# A nanobody against ribosomal protein uL13

The binder covered a patch of helices and neighbouring strands on large ribosomal subunit protein uL13 from the Microgenomates group, a surface where aromatic side chains lie among lysines and arginine. Every structure and effect described here was predicted, and none was measured.

Target sequence: MITKLSDIKHDKHTLDAKDVVLGRLATRAATLLVGKSKPYFTRHLDCGDFVTVSSAAGVKITGNKEAKKTYTRYSGYPGGLKKTTLKTLKASNPTKVIYNAISGMLPDNKLKKFWLARLKIEN

Starting nanobody (VHH): QVQLQESGGGLVQAGSSLRLACAATGSTDSIRLMGWYRQAPGKQRGMVAIIVNNIYIDYADSVKGRFTISRDNAKNTVYLQMNSLKPEDTATYYCHALVIYESGRTAEDYHYWGQGTQVTVSS

Folding the sequences together gives this model.
Amino acid sequence: MITKLSDIKHDKHTLDAKDVVLGRLATRAATLLVGKSKPYFTRHLDCGDFVTVSSAAGVKITGNKEAKKTYTRYSGYPGGLKKTTLKTLKASNPTKVIYNAISGMLPDNKLKKFWLARLKIEN
Amino acid sequence: QVQLQESGGGLVQAGSSLRLACAATGSTDSIRLMGWYRQAPGKQRGMVAIIVNNIYIDYADSVKGRFTISRDNAKNTVYLQMNSLKPEDTATYYCHALVIYESGRTAEDYHYWGQGTQVTVSS
Repeated sequence: MITKLSDIKHDKHTLDAKDVVLGRLATRAATLLVGKSKPYFTRHLDCGDFVTVSSAAGVKITGNKEAKKTYTRYSGYPGGLKKTTLKTLKASNPTKVIYNAISGMLPDNKLKKFWLARLKIEN
Repeated sequence: QVQLQESGGGLVQAGSSLRLACAATGSTDSIRLMGWYRQAPGKQRGMVAIIVNNIYIDYADSVKGRFTISRDNAKNTVYLQMNSLKPEDTATYYCHALVIYESGRTAEDYHYWGQGTQVTVSS
């Protein structure tokens, strides 16, 4: 170690999603949210930065994923399972598309909720 | 500052349902995460359910399928619907909020907790 909480600074970044491939945008955002590039990085302390993604509706999805990838939703009732294509979700809620992509690239640990709390996505 | 007020706790029989509510007041537009934690006597406080930026939801494994977190943004209130309650769900339930205050190129995280509401599930 010797990274202390007082040594950690949470810088702010803006990423423009317009015409950026979803996977590349998500990888860049995840790296910033985790804080791996920082000289004082340690896995046990939250070293991540704030990330604002702008122009979310402009994010680019390549290949056949827009038509084929589906997302499952539960309504909380019997028989409430719903599936939505990536294409449909992008059209109705591009913010959620980007959130899902970024969340999938983050490690599943106790810090993930804090990393996602520092993520802001705007249209 | 943010104040959190829980309600809805009580004594119920196993198999019953309860709905907890947590109303947030004060500087609520900076809240990025709200959730429920619980603590039984002799145990550490543990996460039950969280909602981050009104998009990302996570649950403790022990409550998946039985508990549902939701948020009413107009009232700045988060709810925990607890179905199929078991004696092991007996605990003090605390509302939690993560607030982020931005300043220039940096920001700071603040954690706020409610007073707690008791849930007791008898067999």

Residues are numbered sequentially along each chain, not by an antibody scheme. Initially, the binder's CDR2 lay against target Y99, K112, K113, L116 and A117, with CDR1 alongside. CDR3 covered target F50, F114 and R118 and reached K12 and K120. A script chose the swaps, always applying them to the binder in the best design so far.

## The strands and the adjoining helices

Round 1 combined I55Y, I100W and R105Y, which our calculations indicated favored complex formation. In CDR3, W100 kept the isoleucine's contacts with target F50 and R118 and traded A117 for K120. A broad indole suits both an aromatic neighbour and the long stems of basic side chains. Y105 formed a backbone hydrogen bond with target K12, which the arginine had only brushed, while Y55 in CDR2 added target K96 to its Y99 contact. All three swaps were carried forward, their separate contributions unresolved.

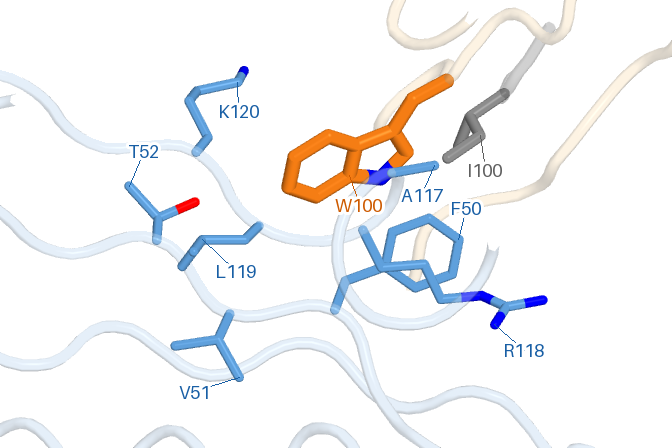
I100W beside target F50, R118 and K120, with the old side chain gray, the new one orange and target residues blue. Only one of the repeated predictions is pictured each time, with dashes for its possible hydrogen bonds; the text counts only contacts that most of the models share.

In round 2, V52A, Y56N and E102D made for a far worse predicted binder, with no reliable placement on the target. V52 and Y56 had covered the target helix around K113 and L116, and E102 had formed salt bridges with target K12 and K120. Shorter side chains plausibly sacrificed both nonpolar cover and reach. The set was dropped.

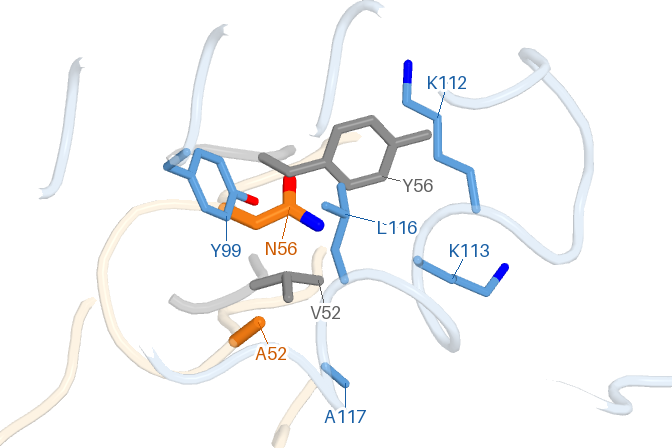
Y56N and V52A near target K112, K113, L116 and A117.

With Y55I in round 3, predicted binding held about steady. Isoleucine still touched target Y99 but no longer K96, and binder Y56 lost target K113. The ring's extra reach therefore seemed to matter little. The best design so far kept Y55.

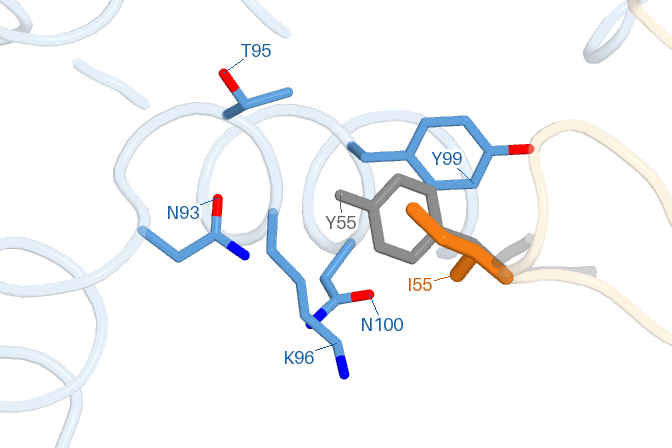
Y55I near target K96 and Y99.

## Around target F114 and K113

Round 4 tried L98I in CDR3, and the computed verdict was improved binding. Both isomers rested against target F114. Elsewhere, binder H111 gained contact with that ring and Y55 reached target T95, while Y56 lost target K113. Branching nearer the backbone may have seated the loop better around F114. I98 was kept.

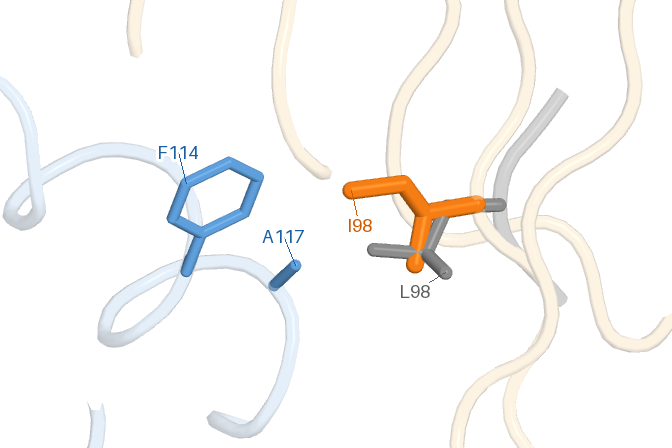
L98I beside target F114 and A117.

Round 5 brought L33A, Y55I and D109N, and modelled engagement improved over the best design so far. A33 in CDR1 gave up the leucine's contact with target K113, and I55 retained only target Y99. N109 in CDR3 stayed against target F50 but lost the aspartate's salt bridge to R118. Meanwhile binder Y56 regained target K113 and I98 reached target A117, so the smaller residues may have let their neighbours settle. All three were carried forward.

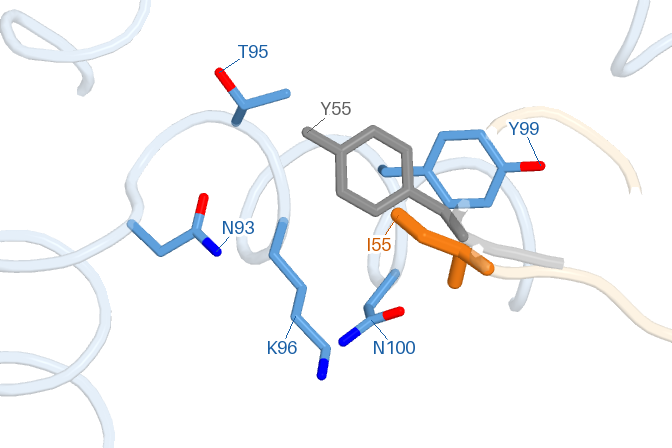
Y55I near target T95, K96 and Y99.

## The surface from target K112 to K120

For round 6, our calculations indicated that Y56R, W100F and Y105G disfavored complex formation. R56 formed a salt bridge with target D108, but put positive charge beside K112 and lost the tyrosine's contacts with Y99 and K113. F100 touched the same target residues as tryptophan, and G105, like the tyrosine, only grazed target K12. Binder R32 also lost its hydrogen bond to the target L119 backbone. No single cause stood out, and the swaps were discarded.

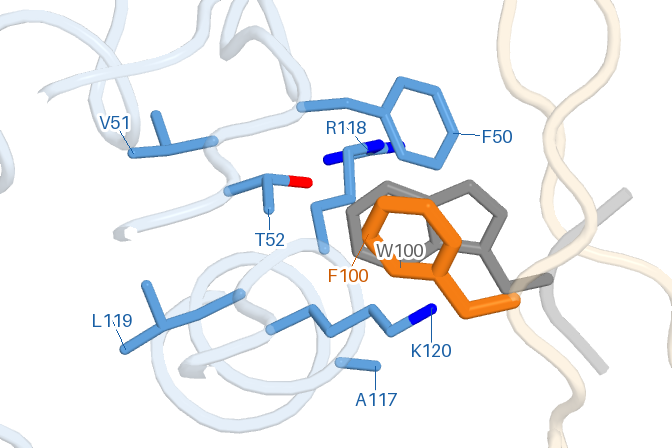
W100F beside target F50, R118, L119 and K120.

In round 7, R32K, V52I and E108H made for a worse predicted binder. R32 in CDR1 had lain against target A117 and K120 and bonded to the L119 backbone, whereas lysine scarcely reached them. I52 kept the valine's nonpolar contacts but lost its backbone hydrogen bond to target Y99. CDR3 position 108 only skimmed target F50 in either form. The losses at 32 and 52 were the likelier causes, and nothing was kept.

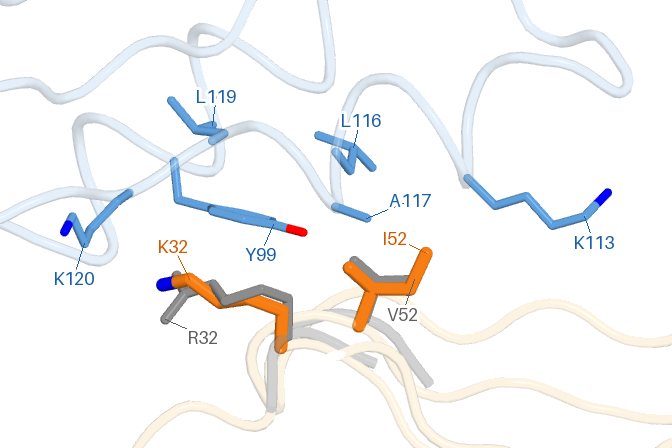
V52I and R32K near target Y99, L116, A117 and L119.

With R32K and W100F in round 8, predicted binding weakened. K32 held the hydrogen bond to the target L119 backbone this time, but lacked arginine's contacts with A117 and K120. F100 lost target L119. Each swap preserved chemical class while shrinking a flat group or removing it, which may have left this patch less well covered. R32 and W100 stayed.

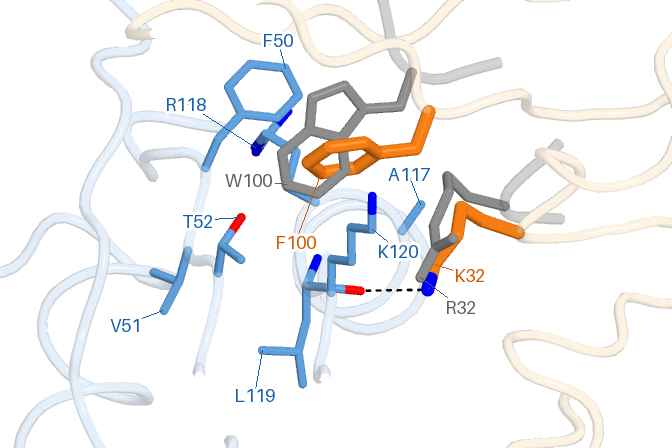
W100F and R32K near target F50, A117, L119 and K120.

Round 9 tried V52N and Y56D, and the computed verdict was much worse binding, with no dependable docked arrangement. Polar groups had replaced the side chains covering target L116 and its neighbours. Even with target K112 and K113 nearby, an acid did not rescue the pair. Together with round 2, this suggested that the helix needed nonpolar cover. Both swaps were dropped.

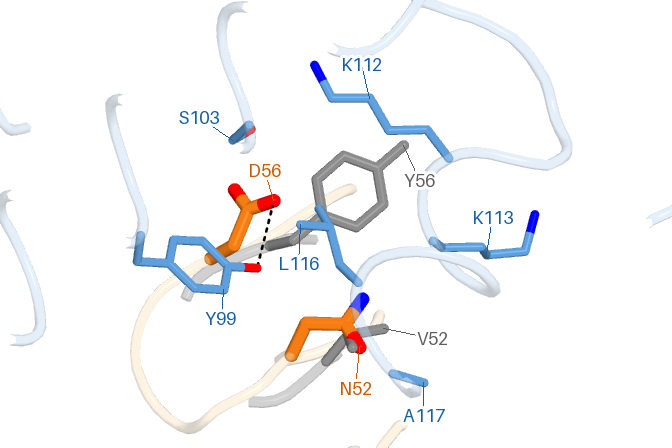
Y56D and V52N near target Y99, K112, K113 and L116.

## CDR3 over target F114 and F50

Round 10 made the reversal I98L, which reduced modelled engagement. Leucine kept target F114 but lost A117, and binder H111 came away from F114. New backbone hydrogen bonds, from binder Y105 to target K12 and binder A107 to target H10, evidently did not compensate. This agreed with round 4, and I98 stayed.

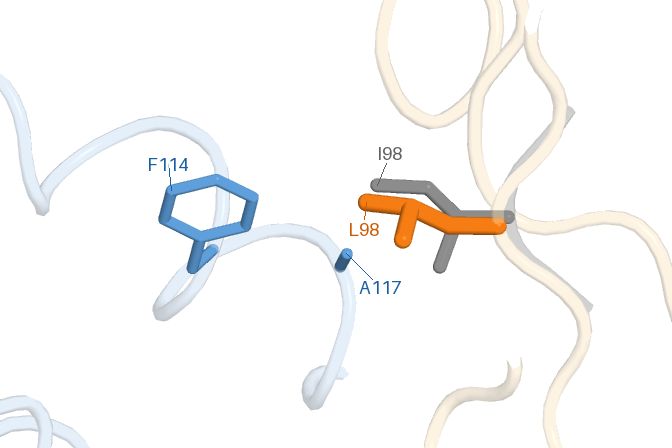
I98L beside target F114 and A117.

In round 11, our calculations indicated that W100I disfavored complex formation. Isoleucine held target F50 and R118 but fell short of L119 and K120. Binder R32 shifted its hydrogen bond from the target L119 backbone to that of A117 and sat near the like charge of K120. This lone swap supported a role for tryptophan's breadth, and W100 was retained.

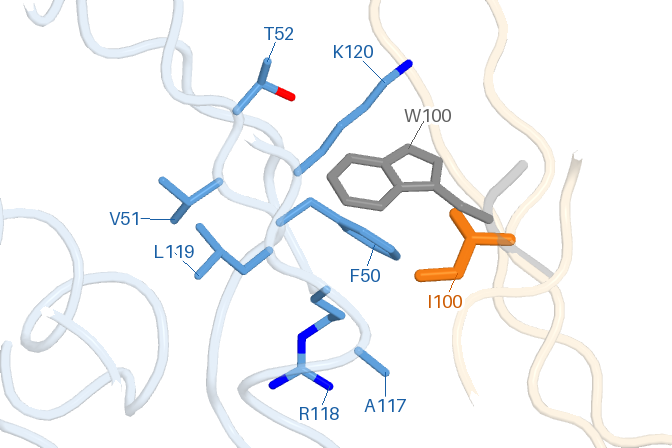
W100I beside target F50, R118, L119 and K120.

Round 12 paired W100I with Y105R, making for a far worse predicted binder. I100 now touched only target F50. R105 gained a backbone hydrogen bond with target K12, but binder E102 lost its salt bridge to target K120, and binder N53 its hydrogen bond to target Y99. The steeper fall than in round 11 suggested that arginine at 105 added harm, perhaps by bringing positive charge toward target K12. Neither swap was kept.

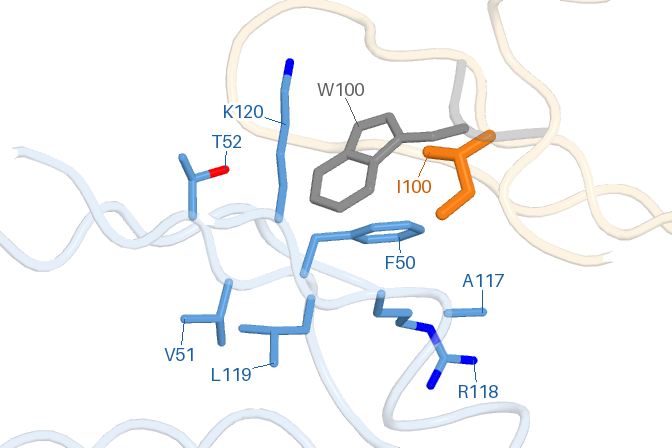
W100I near target F50 and R118.

## Polar contacts at the target backbone and K12

With N53H, T106V and N109Q in round 13, predicted binding weakened. H53 in CDR2 kept the asparagine's hydrogen bonds to the target L116 and L119 backbone but lost the one to Y99. V106 in CDR3 gave up a faint contact around target H10. Q109 gained hydrogen bonds to target R118 and the F114 backbone, yet binder R32 lost target L119 and V52 lost target A117. Disturbing the established fit may have outweighed those gains, and the set was dropped.

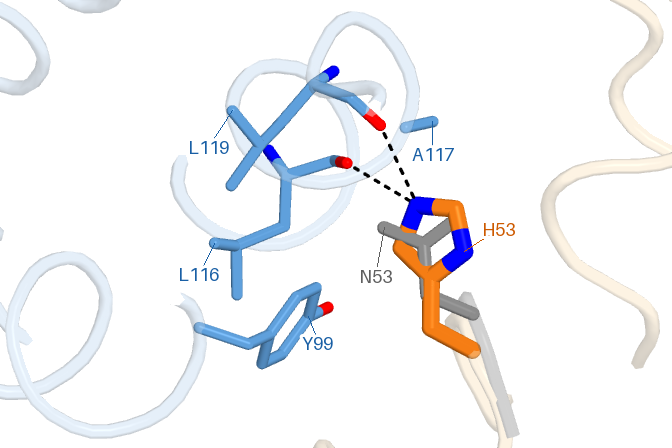
N53H beside target Y99, L116 and L119.

Round 14 tried S103T and G104Q in CDR3, and the computed verdict was improved binding. The backbone hydrogen bond to target K12 passed from G104 to T103, where serine had made no lasting contact, and Q104 only brushed K12. Both swaps restrict backbone freedom and may have steadied the loop, though the contacts alone did not explain the gain. Both were carried forward.

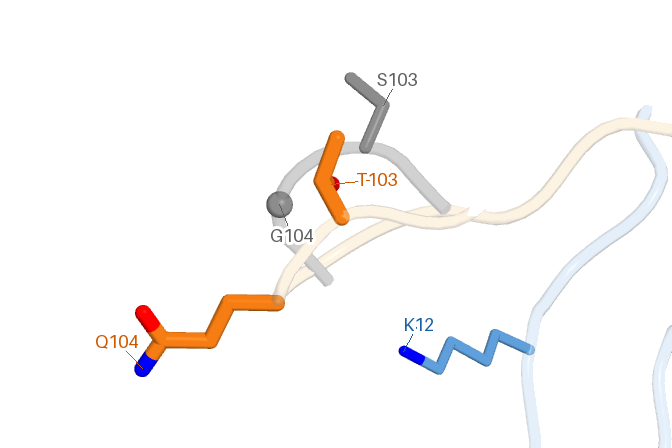
G104Q and S103T near target K12, with the old binder laid onto the new pose.

Round 15 combined A33L and N109M, and modelled engagement fell. L33 regained target K113, while M109 spread over target F50, A117 and R118 but lacked the hydrogen bond that N109 by then made to the A117 backbone. Binder V52, Y56 and I98 lost target Y99, K113 and A117, respectively. Echoing round 5, bulk here appeared to crowd the neighbours. Both swaps were discarded.

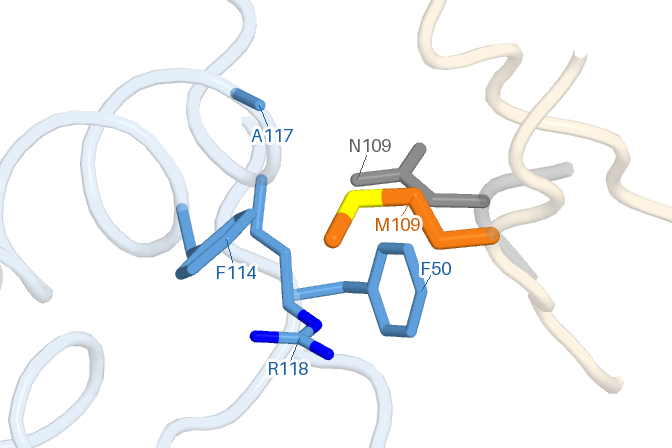
N109M beside target F50, A117 and R118.

## What the target wants from a binder

The best design overall came from round 14 and carried L33A, L98I, I100W, S103T, G104Q, R105Y and D109N. It was predicted to bind far better than the starting nanobody, with moderate confidence in the modelled interface.

Final sequence: QVQLQESGGGLVQAGSSLRLACAATGSTDSIRAMGWYRQAPGKQRGMVAIIVNNIYIDYADSVKGRFTISRDNAKNTVYLQMNSLKPEDTATYYCHAIVWYETQYTAENYHYWGQGTQVTVSS

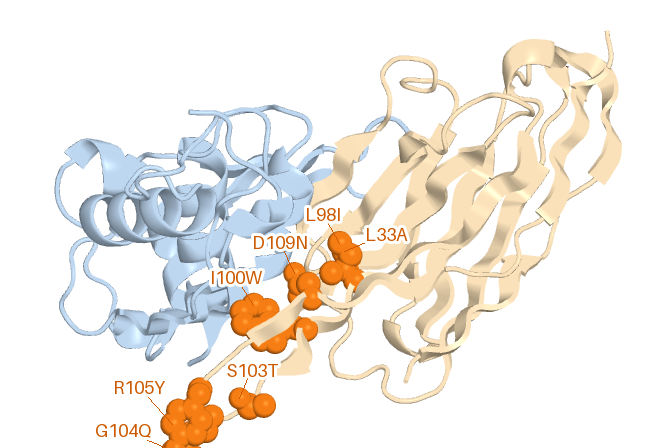
The final complex, with the target pale blue, the binder pale orange and side chains that differ from the start as orange spheres.

The predictions favored nonpolar and aromatic cover across this basic surface. Single swaps gave the firmest evidence: tryptophan over isoleucine at binder position 100, spanning target F50 and R118 to K120, and isoleucine over leucine at 98, against target F114 and A117. Position 55 accepted either isoleucine or tyrosine.

Grouped swaps pointed less directly to V52 and Y56 over the target helix at L116, N53 for its hydrogen bonds, and E102 for salt bridges to target K12 and K120. They also favored alanine at 33, asparagine at 109, and T103 with Q104. Designs with arginine at 32 fared better than those with lysine, although R32 was not among the final interface contacts.

The changes to avoid, by these predictions, were small or polar replacements at 52 and 56 together, a smaller side chain at 100, arginine at 105, and added bulk at 33 and 109 that gained contacts at the expense of neighbouring residues.